# Binding a helix and strand surface of an IS200/IS605 transposase

The site on this IS200/IS605 family transposase from Spirosomataceae poses a mixed chemical problem. Its strands expose nonpolar side chains and polar backbone, while the neighboring helices carry many charges. A binder must cover the nonpolar patches without stranding polar groups away from water.

Target sequence: MANTYRKVYLHLVFAVKNRNALLDNKWRADLFKYISKTLTNRGHFTLAVNGYHDHIHIFFDYNGKELIEEVVREIKKTSSNYIKERELTSAKFEWQSGYGVFSHGFRERDAIIKYIVNQEAHHSGRSFRNEYLSLLKSFEVDFKDEYVFDFISDK

Starting minibinder, 93 residues: QRFSFSFSSEELADELIDAMRRAVKALSDDDGSEEDKKSLKRVVRAVLAFARAASERDDDDDDDGDSIEALLQIAKFNAQLYLDDDEFNALFQ

The two are predicted to dock like this:
């Protein structure tokens, strides 16, 4: 084949360890810019990056040239180093182990972008726990309560 | 009534997203280049013109608003990432 045609959109969700509210709004946007550039440098196209004080949503056109696990590992490593090297938090910063990843077709792309861009409005009265459980239900993902609880619980 | 996005209108939206992808890739390779910033600004202006033309139609029953809003948000997101505040405000005042 002379050409490869691909439309694979991935929505990544992960949280700060123990749901600590460490993503300060004063620098959060700069972190999102850094994450977007990391994805672009790896050959993906970032459609949206946003979040709240305790978690992040990343939506991108996946290039299919590396494993999803490799993408997530690189994002978590580089963003964690970005935060630590600049001493952006007074408490120790770590991402929670694990992540959610959800695939979307072309028809869902625009609605997901809108959802991610509006994260501040979504969380004016809604926790990450409720949001993440809703995502799992909407994708009919089976989960064990104890494992999900460790990922989404406040501590 | 709903403005049906003609096949050419949906093609234009897809072309604008592809143009955005190329402009962002160039900026990622050489962040801050004036030529690459000009390319991004051209794409953002094209997106804004497309959205303005769509909003000037009768859109009381327009079900395609999500697609236009998503395109605007992609353009705004990338403009915020790669342009300084003065450049951004000149586009989005």
């Amino acid at each position: 084949m002379a050409n490869t045609y691909r439309k694979v959109y991935l929505h990544l969700v992960f949280a700060v360890k123990n749901r600590n509210a460490l993503l300060d709004n004063k620098w959060r946007a700069d972190l999102f810019k850094y994450i977007s550039k990391t994805l672009t440098n790896r050959g993906h196209f970032t459609l949206a990056v946003n979040g709240y004080h305790d978690h992040i949503h990343i939506f991108f056109d996946y290039n299919g040239k590396e494993l999803i696990e490799e993408v997530v590992r690189e994002i978590k490593k580089t963003s964690s180093n970005y935060i630590k090297e600049r001493e952006l938090t007074s408490a120790k910063f770590e991402w929670q182990s694990g992540y959610g990843v959800f695939s979307h077709g072309f028809r869902e792309r625009d609605a997901i972008i809108k959802y991610i861009v509006n994260q501040e409005a979504h969380h004016s009265g809604r926790s990450f726990r409720n949001e993440y459980l809703s995502l799992l239900k909407s994708f009919e993902v089976d989960f064990k309560d104890e494992y999900v609880f460790d990922f989404i619980s406040d501590k | 009534q709903r403005f049906s996005f003609s096949f050419s209108s949906e093609e234009l939206a897809d072309e604008l997203i592809d143009a955005m992808r190329r402009a962002v890739k160039a900026l990622s390779d050489d962040d801050g280049s004036e030529e690459d910033k000009k390319s991004l600004k051209r794409v953002v202006r094209a997106v804004l013109a497309f959205a303005r033309a769509a909003s000037e139609r009768d859109d009381d029953d327009d079900d395609d608003g999500d697609s236009i809003e998503a395109l605007l948000q992609i353009a705004k997101f990338n403009a915020q990432l790669y342009l300084d505040d003065d450049e951004f405000n000149a586009l989005f005042q």

All structures and effects on binding described here are computed, not measured in a laboratory. Each variant is compared with the parent sequence, the best design up to that point. Edits are always to the binder.

## The lysine-bearing helix and adjoining strand

The first variant combines Asp31Thr, Ala70Gly and Leu81Gly. Asp31 forms a salt bridge with target Lys37, Ala70 rests against target Asp110 and Ile113, and Leu81 meets target Lys33. Predicted affinity falls sharply, and no reliable bound arrangement emerges. Glycines may loosen binder helix 3, but the edits cannot be judged separately.

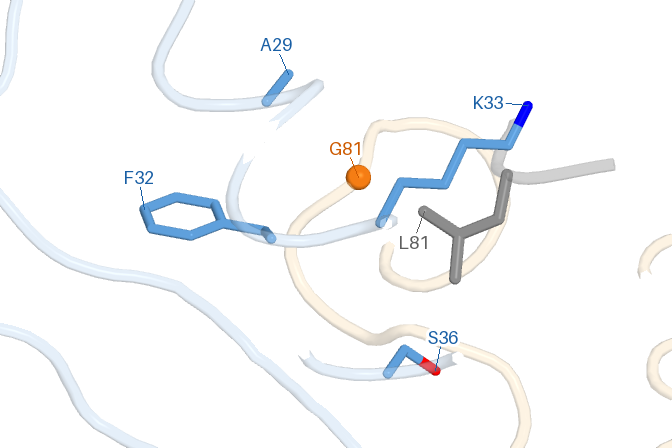
Leu81Gly overlaid on the parent's pose near target Phe32, Lys33 and Ser36, with the old side chain gray, the new one orange and target residues blue. In every panel, a dashed line is a polar contact in that particular model; the text follows the consensus of the predictions, so the two can differ.

Tyr82Asp replaces a ring that lies against target Lys37. This edit is expected to reduce affinity greatly, and the binder's placement becomes uncertain. The ring probably covers the lysine's hydrocarbon stem, a role that a short carboxylate cannot fill despite its complementary charge.

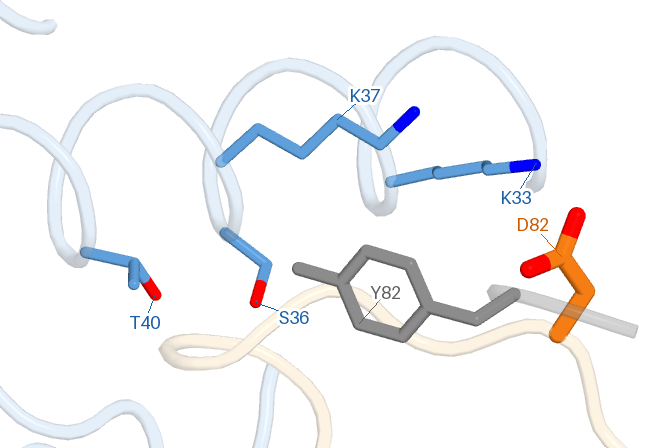
Tyr82Asp overlaid on the parent's pose near target Lys33, Ser36, Lys37 and Thr40.

Val24His and Ile74Phe change a residue grazing target Thr40 and Phe45 and another touching target Ile113. Predicted affinity drops steeply, with no dependable model of the complex. Either ring could crowd the interface.

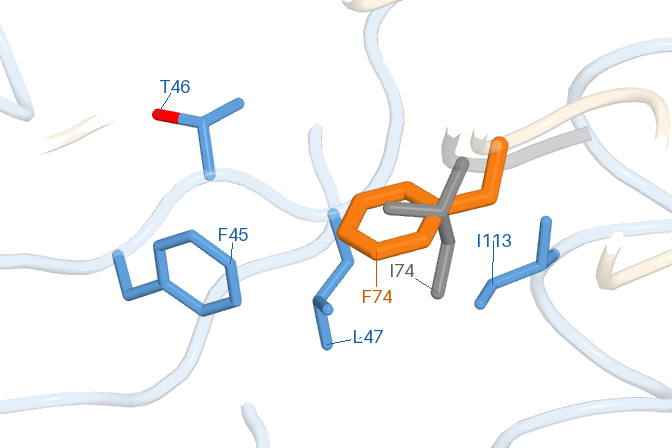
Ile74Phe beside target Phe45, Thr46, Leu47 and Ile113.

Next come Ile17Asp, Ser28Ala and Leu81Val. Ile17 brushes target Phe45 and Arg109, Ser28 touches target Thr40 and hydrogen-bonds to target Asn41, and Leu81 contacts target Lys33. Predicted affinity rises substantially, and all three edits enter the parent sequence. Asp17 forms a salt bridge with Arg109, Ala28 keeps Thr40 but loses the hydrogen bond, and Val81 meets both Lys33 and Lys37 of the target. Charge pairing and a closer fit may both contribute.

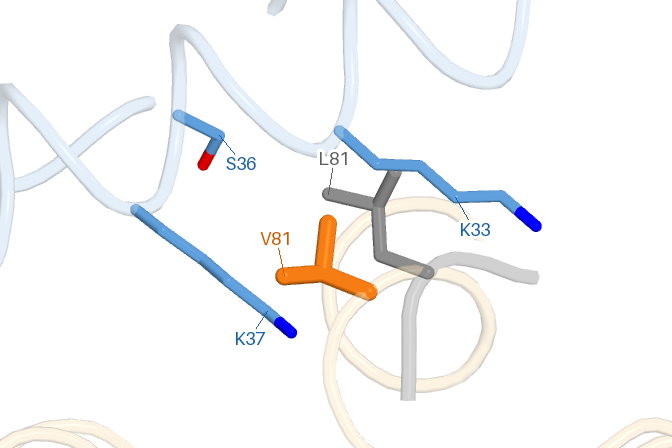
Leu81Val beside target Lys33, Ser36 and Lys37.

Asn78Gly removes a side chain in light contact with target Phe45 and Thr46. The expected loss of affinity is large, and the binder finds no convincing position. Such faint contacts explain little, so glycine may instead be destabilizing helix 3.

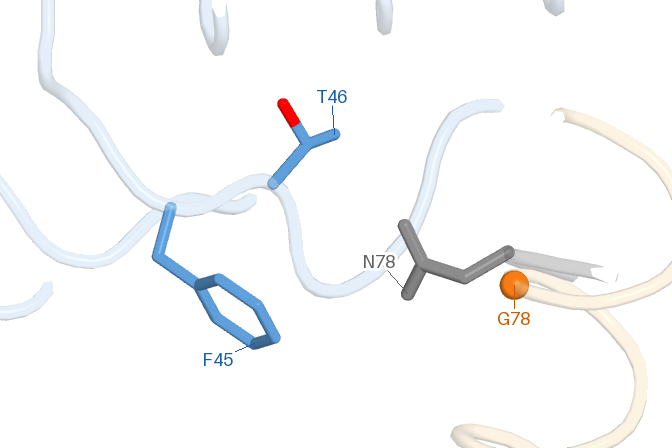
Asn78Gly near target Phe45 and Thr46.

## The nonpolar center and its edges

Asp66Gly and Ile74Val alter a salt bridge partner of target Lys114 and a residue nestled against target Phe45, Leu47 and Ile113. Together they are expected to enhance affinity, and both are kept. Val74 retains those nonpolar neighbors, while Gly66 only skims target Asp110 and Lys114. Binder Glu69 now pairs with Lys114, and binder Ala70 regains contact with Ile113. Smaller side chains may let the helix settle closer.

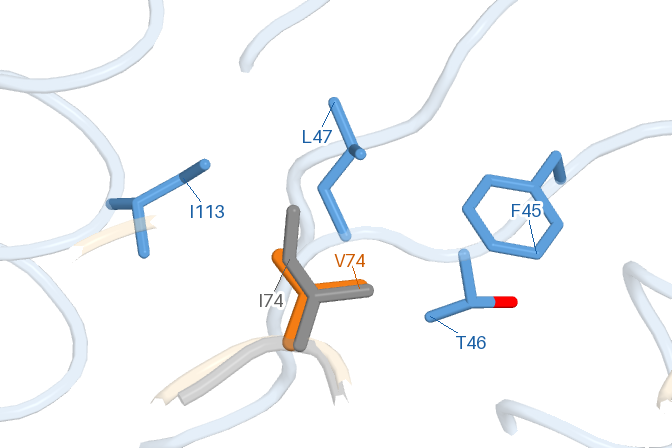
Ile74Val beside target Phe45, Thr46, Leu47 and Ile113.

The following variant carries Glu69Asp, Phe77Ile and Gln80Met. Glu69 bridges to target Lys114, Phe77 lies over target Ser36, Thr46 and Val49, and Gln80 grazes target Lys33. Predicted affinity falls. Ile77 keeps the ring's neighbors and adds target Phe32, Met80 engages Lys33, and both make backbone hydrogen bonds. However, Asp69 has no steady partner, and binder Val74, Val81 and Tyr82 lose contact with target Ile113, Lys33 and Lys37, respectively. The helix seems to shift, giving up more than it gains.

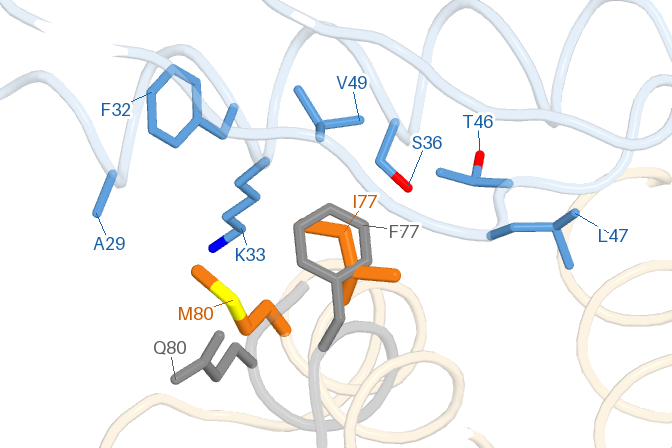
Phe77Ile and Gln80Met near target Phe32, Lys33, Ser36, Thr46 and Val49.

Arg21Tyr, Val24Leu and Phe77Trp arrive together. Arg21 forms a salt bridge with target Asp61, both it and Val24 touch target Phe45, and Phe77 covers target Ser36, Thr46 and Val49. A large fall in predicted affinity follows, without a trustworthy bound structure. Lost charge pairing and added bulk are both plausible causes.

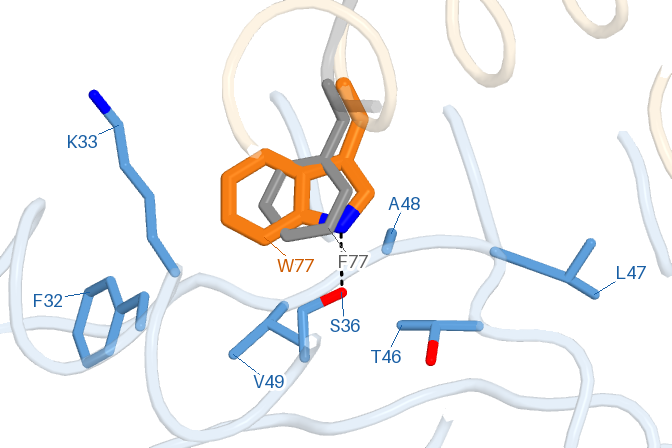
Phe77Trp near target Phe32, Ser36, Thr46 and Val49.

Met20Pro, Glu69Asp and Asn78Lys change a contact with target Phe45, the bridge to target Lys114, and a residue lightly touching target Ser36, Phe45 and Thr46. The combination is expected to reduce affinity severely, and the complex is poorly defined. Proline could disrupt binder helix 1, though its share is not isolated.

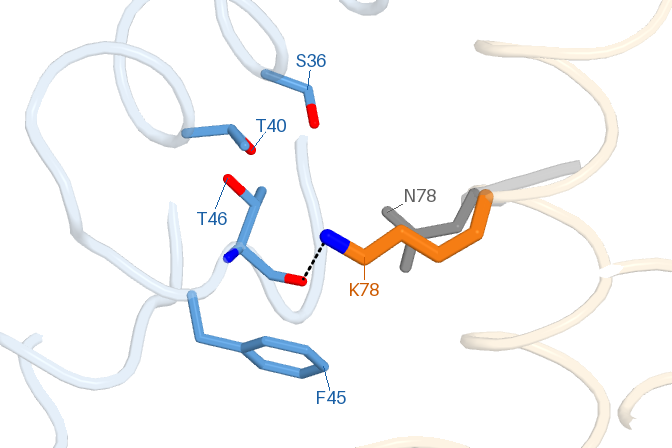
Asn78Lys near target Ser36, Thr40, Phe45 and Thr46.

Ala70Met and Val74His replace small residues that both touch target Ile113, with Ala70 also meeting target Asp110 and Val74 meeting target Phe45 and Leu47. Predicted affinity falls markedly. Met70 now lies against target Arg109 and Asp110, and His74 keeps only Leu47. Binder Ser67 loses its hydrogen bond to Asp110, and binder Gln73 and Phe77 leave target Val117 and Val49. The larger side chains probably lever the helix away.

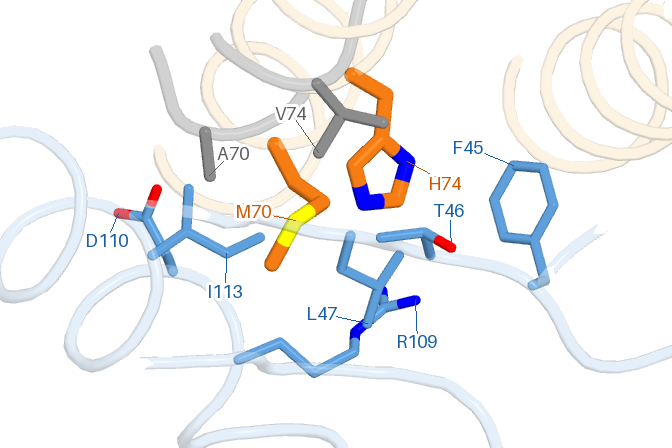
Val74His and Ala70Met near target Phe45, Leu47, Arg109, Asp110 and Ile113.

## The lysine stems and the surroundings of target Phe45

Val81Thr swaps a methyl for a hydroxyl against target Lys33 and Lys37. Predicted affinity declines. Thr81 touches both lysines, and binder Gln80 gains a backbone hydrogen bond with Lys33, so the contacts do not explain the loss. A hydroxyl may suit the nonpolar lysine stems less well.

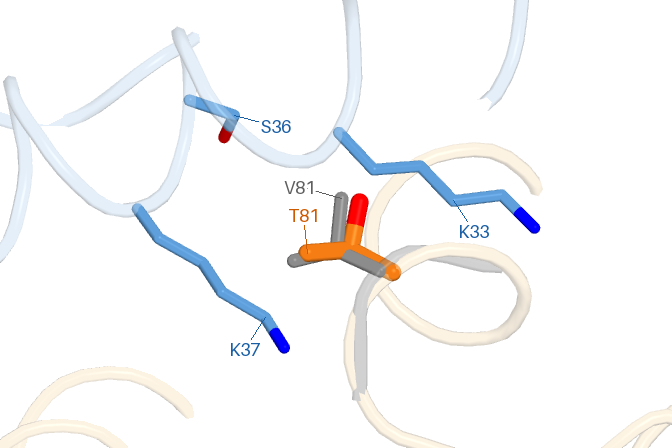
Val81Thr beside target Lys33, Ser36 and Lys37.

Val24Phe enlarges a residue resting on target Phe45. Affinity is expected to fall considerably. Phe24 still touches Phe45, and binder Asn78 gains a hydrogen bond to the backbone of target Thr46. Elsewhere, binder Glu69 loses its bridge to target Lys114 and binder Tyr82 leaves target Lys37, suggesting that the added bulk tilts the binder.

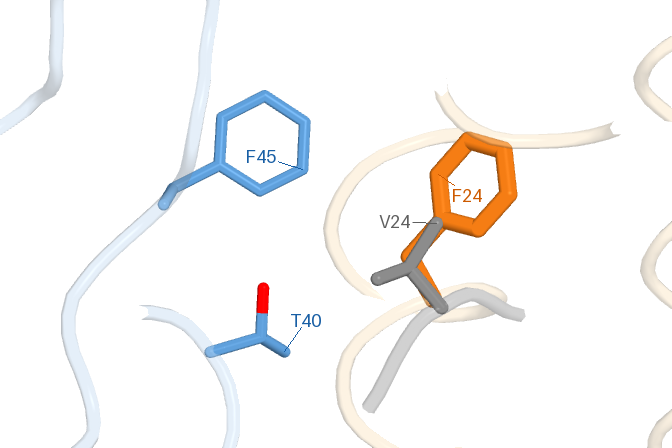
Val24Phe beside target Thr40 and Phe45.

Arg21Glu reverses the charge of a residue that touches target Phe45 and pairs with target Asp61, close to the positive target Lys7 and Arg109. Predicted affinity plunges. Glu21 keeps Phe45 but puts a negative charge beside Asp61, and binder Glu69 leaves target Lys114. Pairing with Asp61 apparently matters more than the nearby positive charges.

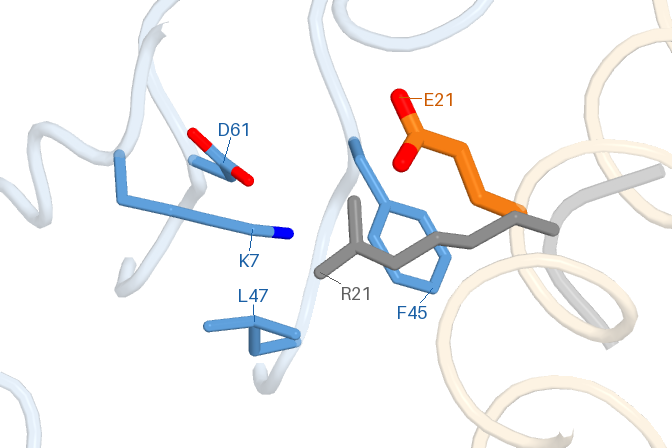
Arg21Glu among target Lys7, Phe45, Leu47 and Asp61.

Val81Glu introduces an acid where valine touches target Lys33 and Lys37. The edit is expected to reduce affinity greatly, and no credible binding geometry remains. As with threonine, the likely reading is that this position faces the lysines' hydrocarbon stems rather than their charged tips.

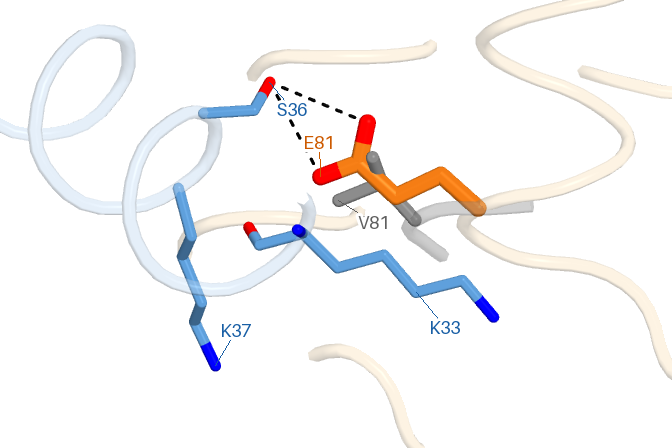
Val81Glu near target Lys33, Ser36 and Lys37.

Arg21Gln and Ser67Asn change the salt bridge partner of target Asp61 and the hydrogen bond partner of target Asp110. Predicted affinity falls far below the parent's. Gln21 retains only target Phe45, and Asn67 merely brushes Asp110. Either lost polar interaction could be responsible, and a restored bridge from binder Asp17 to target Arg109 does not compensate.

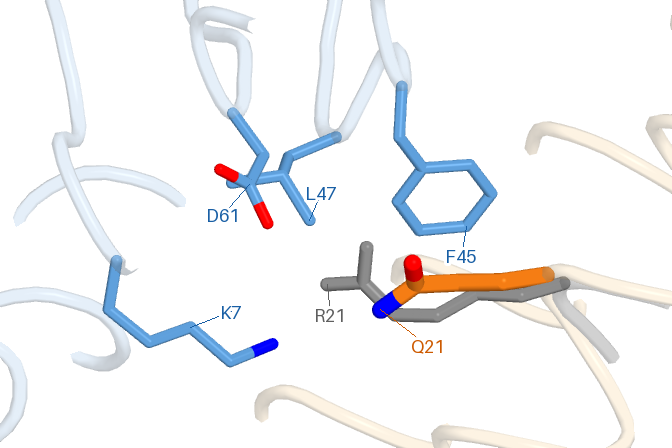
Arg21Gln among target Lys7, Phe45, Leu47 and Asp61.

Asn78Gln lengthens an amide that lightly touches target Ser36, Phe45 and Thr46. Predicted affinity rises, and the edit is retained. Gln78 hydrogen-bonds to the Thr46 backbone, although binder Glu69 loses its bridge to target Lys114. The extra methylene probably lets the amide reach the strand without the binder having to shift.

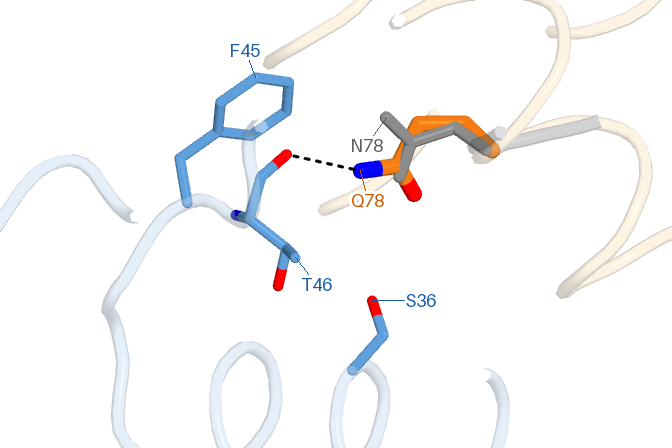
Asn78Gln beside target Ser36, Phe45 and Thr46.

## The whole interface

The best design carries Ile17Asp, Ser28Ala, Asp66Gly, Ile74Val, Asn78Gln and Leu81Val. Its predicted affinity is far above that of the starting design, and its interface is modelled with confidence.

Final sequence: QRFSFSFSSEELADELDDAMRRAVKALADDDGSEEDKKSLKRVVRAVLAFARAASERDDDDDDDGGSIEALLQVAKFQAQVYLDDDEFNALFQ

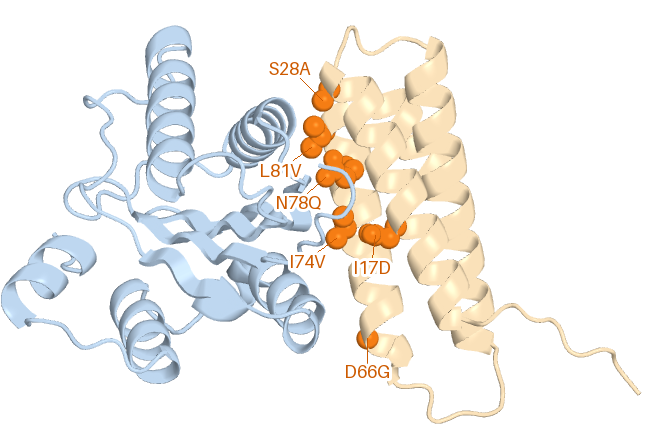
The final complex, with the target pale blue, the binder pale orange and side chains that differ from the start as orange spheres.

The predictions favor a close-fitting nonpolar center. Binder Met20, Val24 and Val74 surround target Phe45, Ala70 and Val74 cover target Ile113, and Phe77 reaches target Val49. Binder positions 24, 70 and 74 appear to need small side chains, although only position 24 was enlarged on its own. Against target Lys33 and Lys37, the models prefer the nonpolar surfaces of binder Val81 and Tyr82.

The favored polar anchors are binder Arg21 paired with target Asp61 and binder Gln78 bonded to the target Thr46 backbone. Binder Ser67 and Gly66 also make hydrogen bonds, with target Asp110 and Lys114 respectively, though neither was edited alone. Salt bridges from binder Asp17 and Glu69 come and go and are absent from the final model.

The predictions argue against extra bulk in the center, glycine at binder position 78, a hydroxyl at 81, and acids at 21, 81 or 82, even with positive target residues nearby.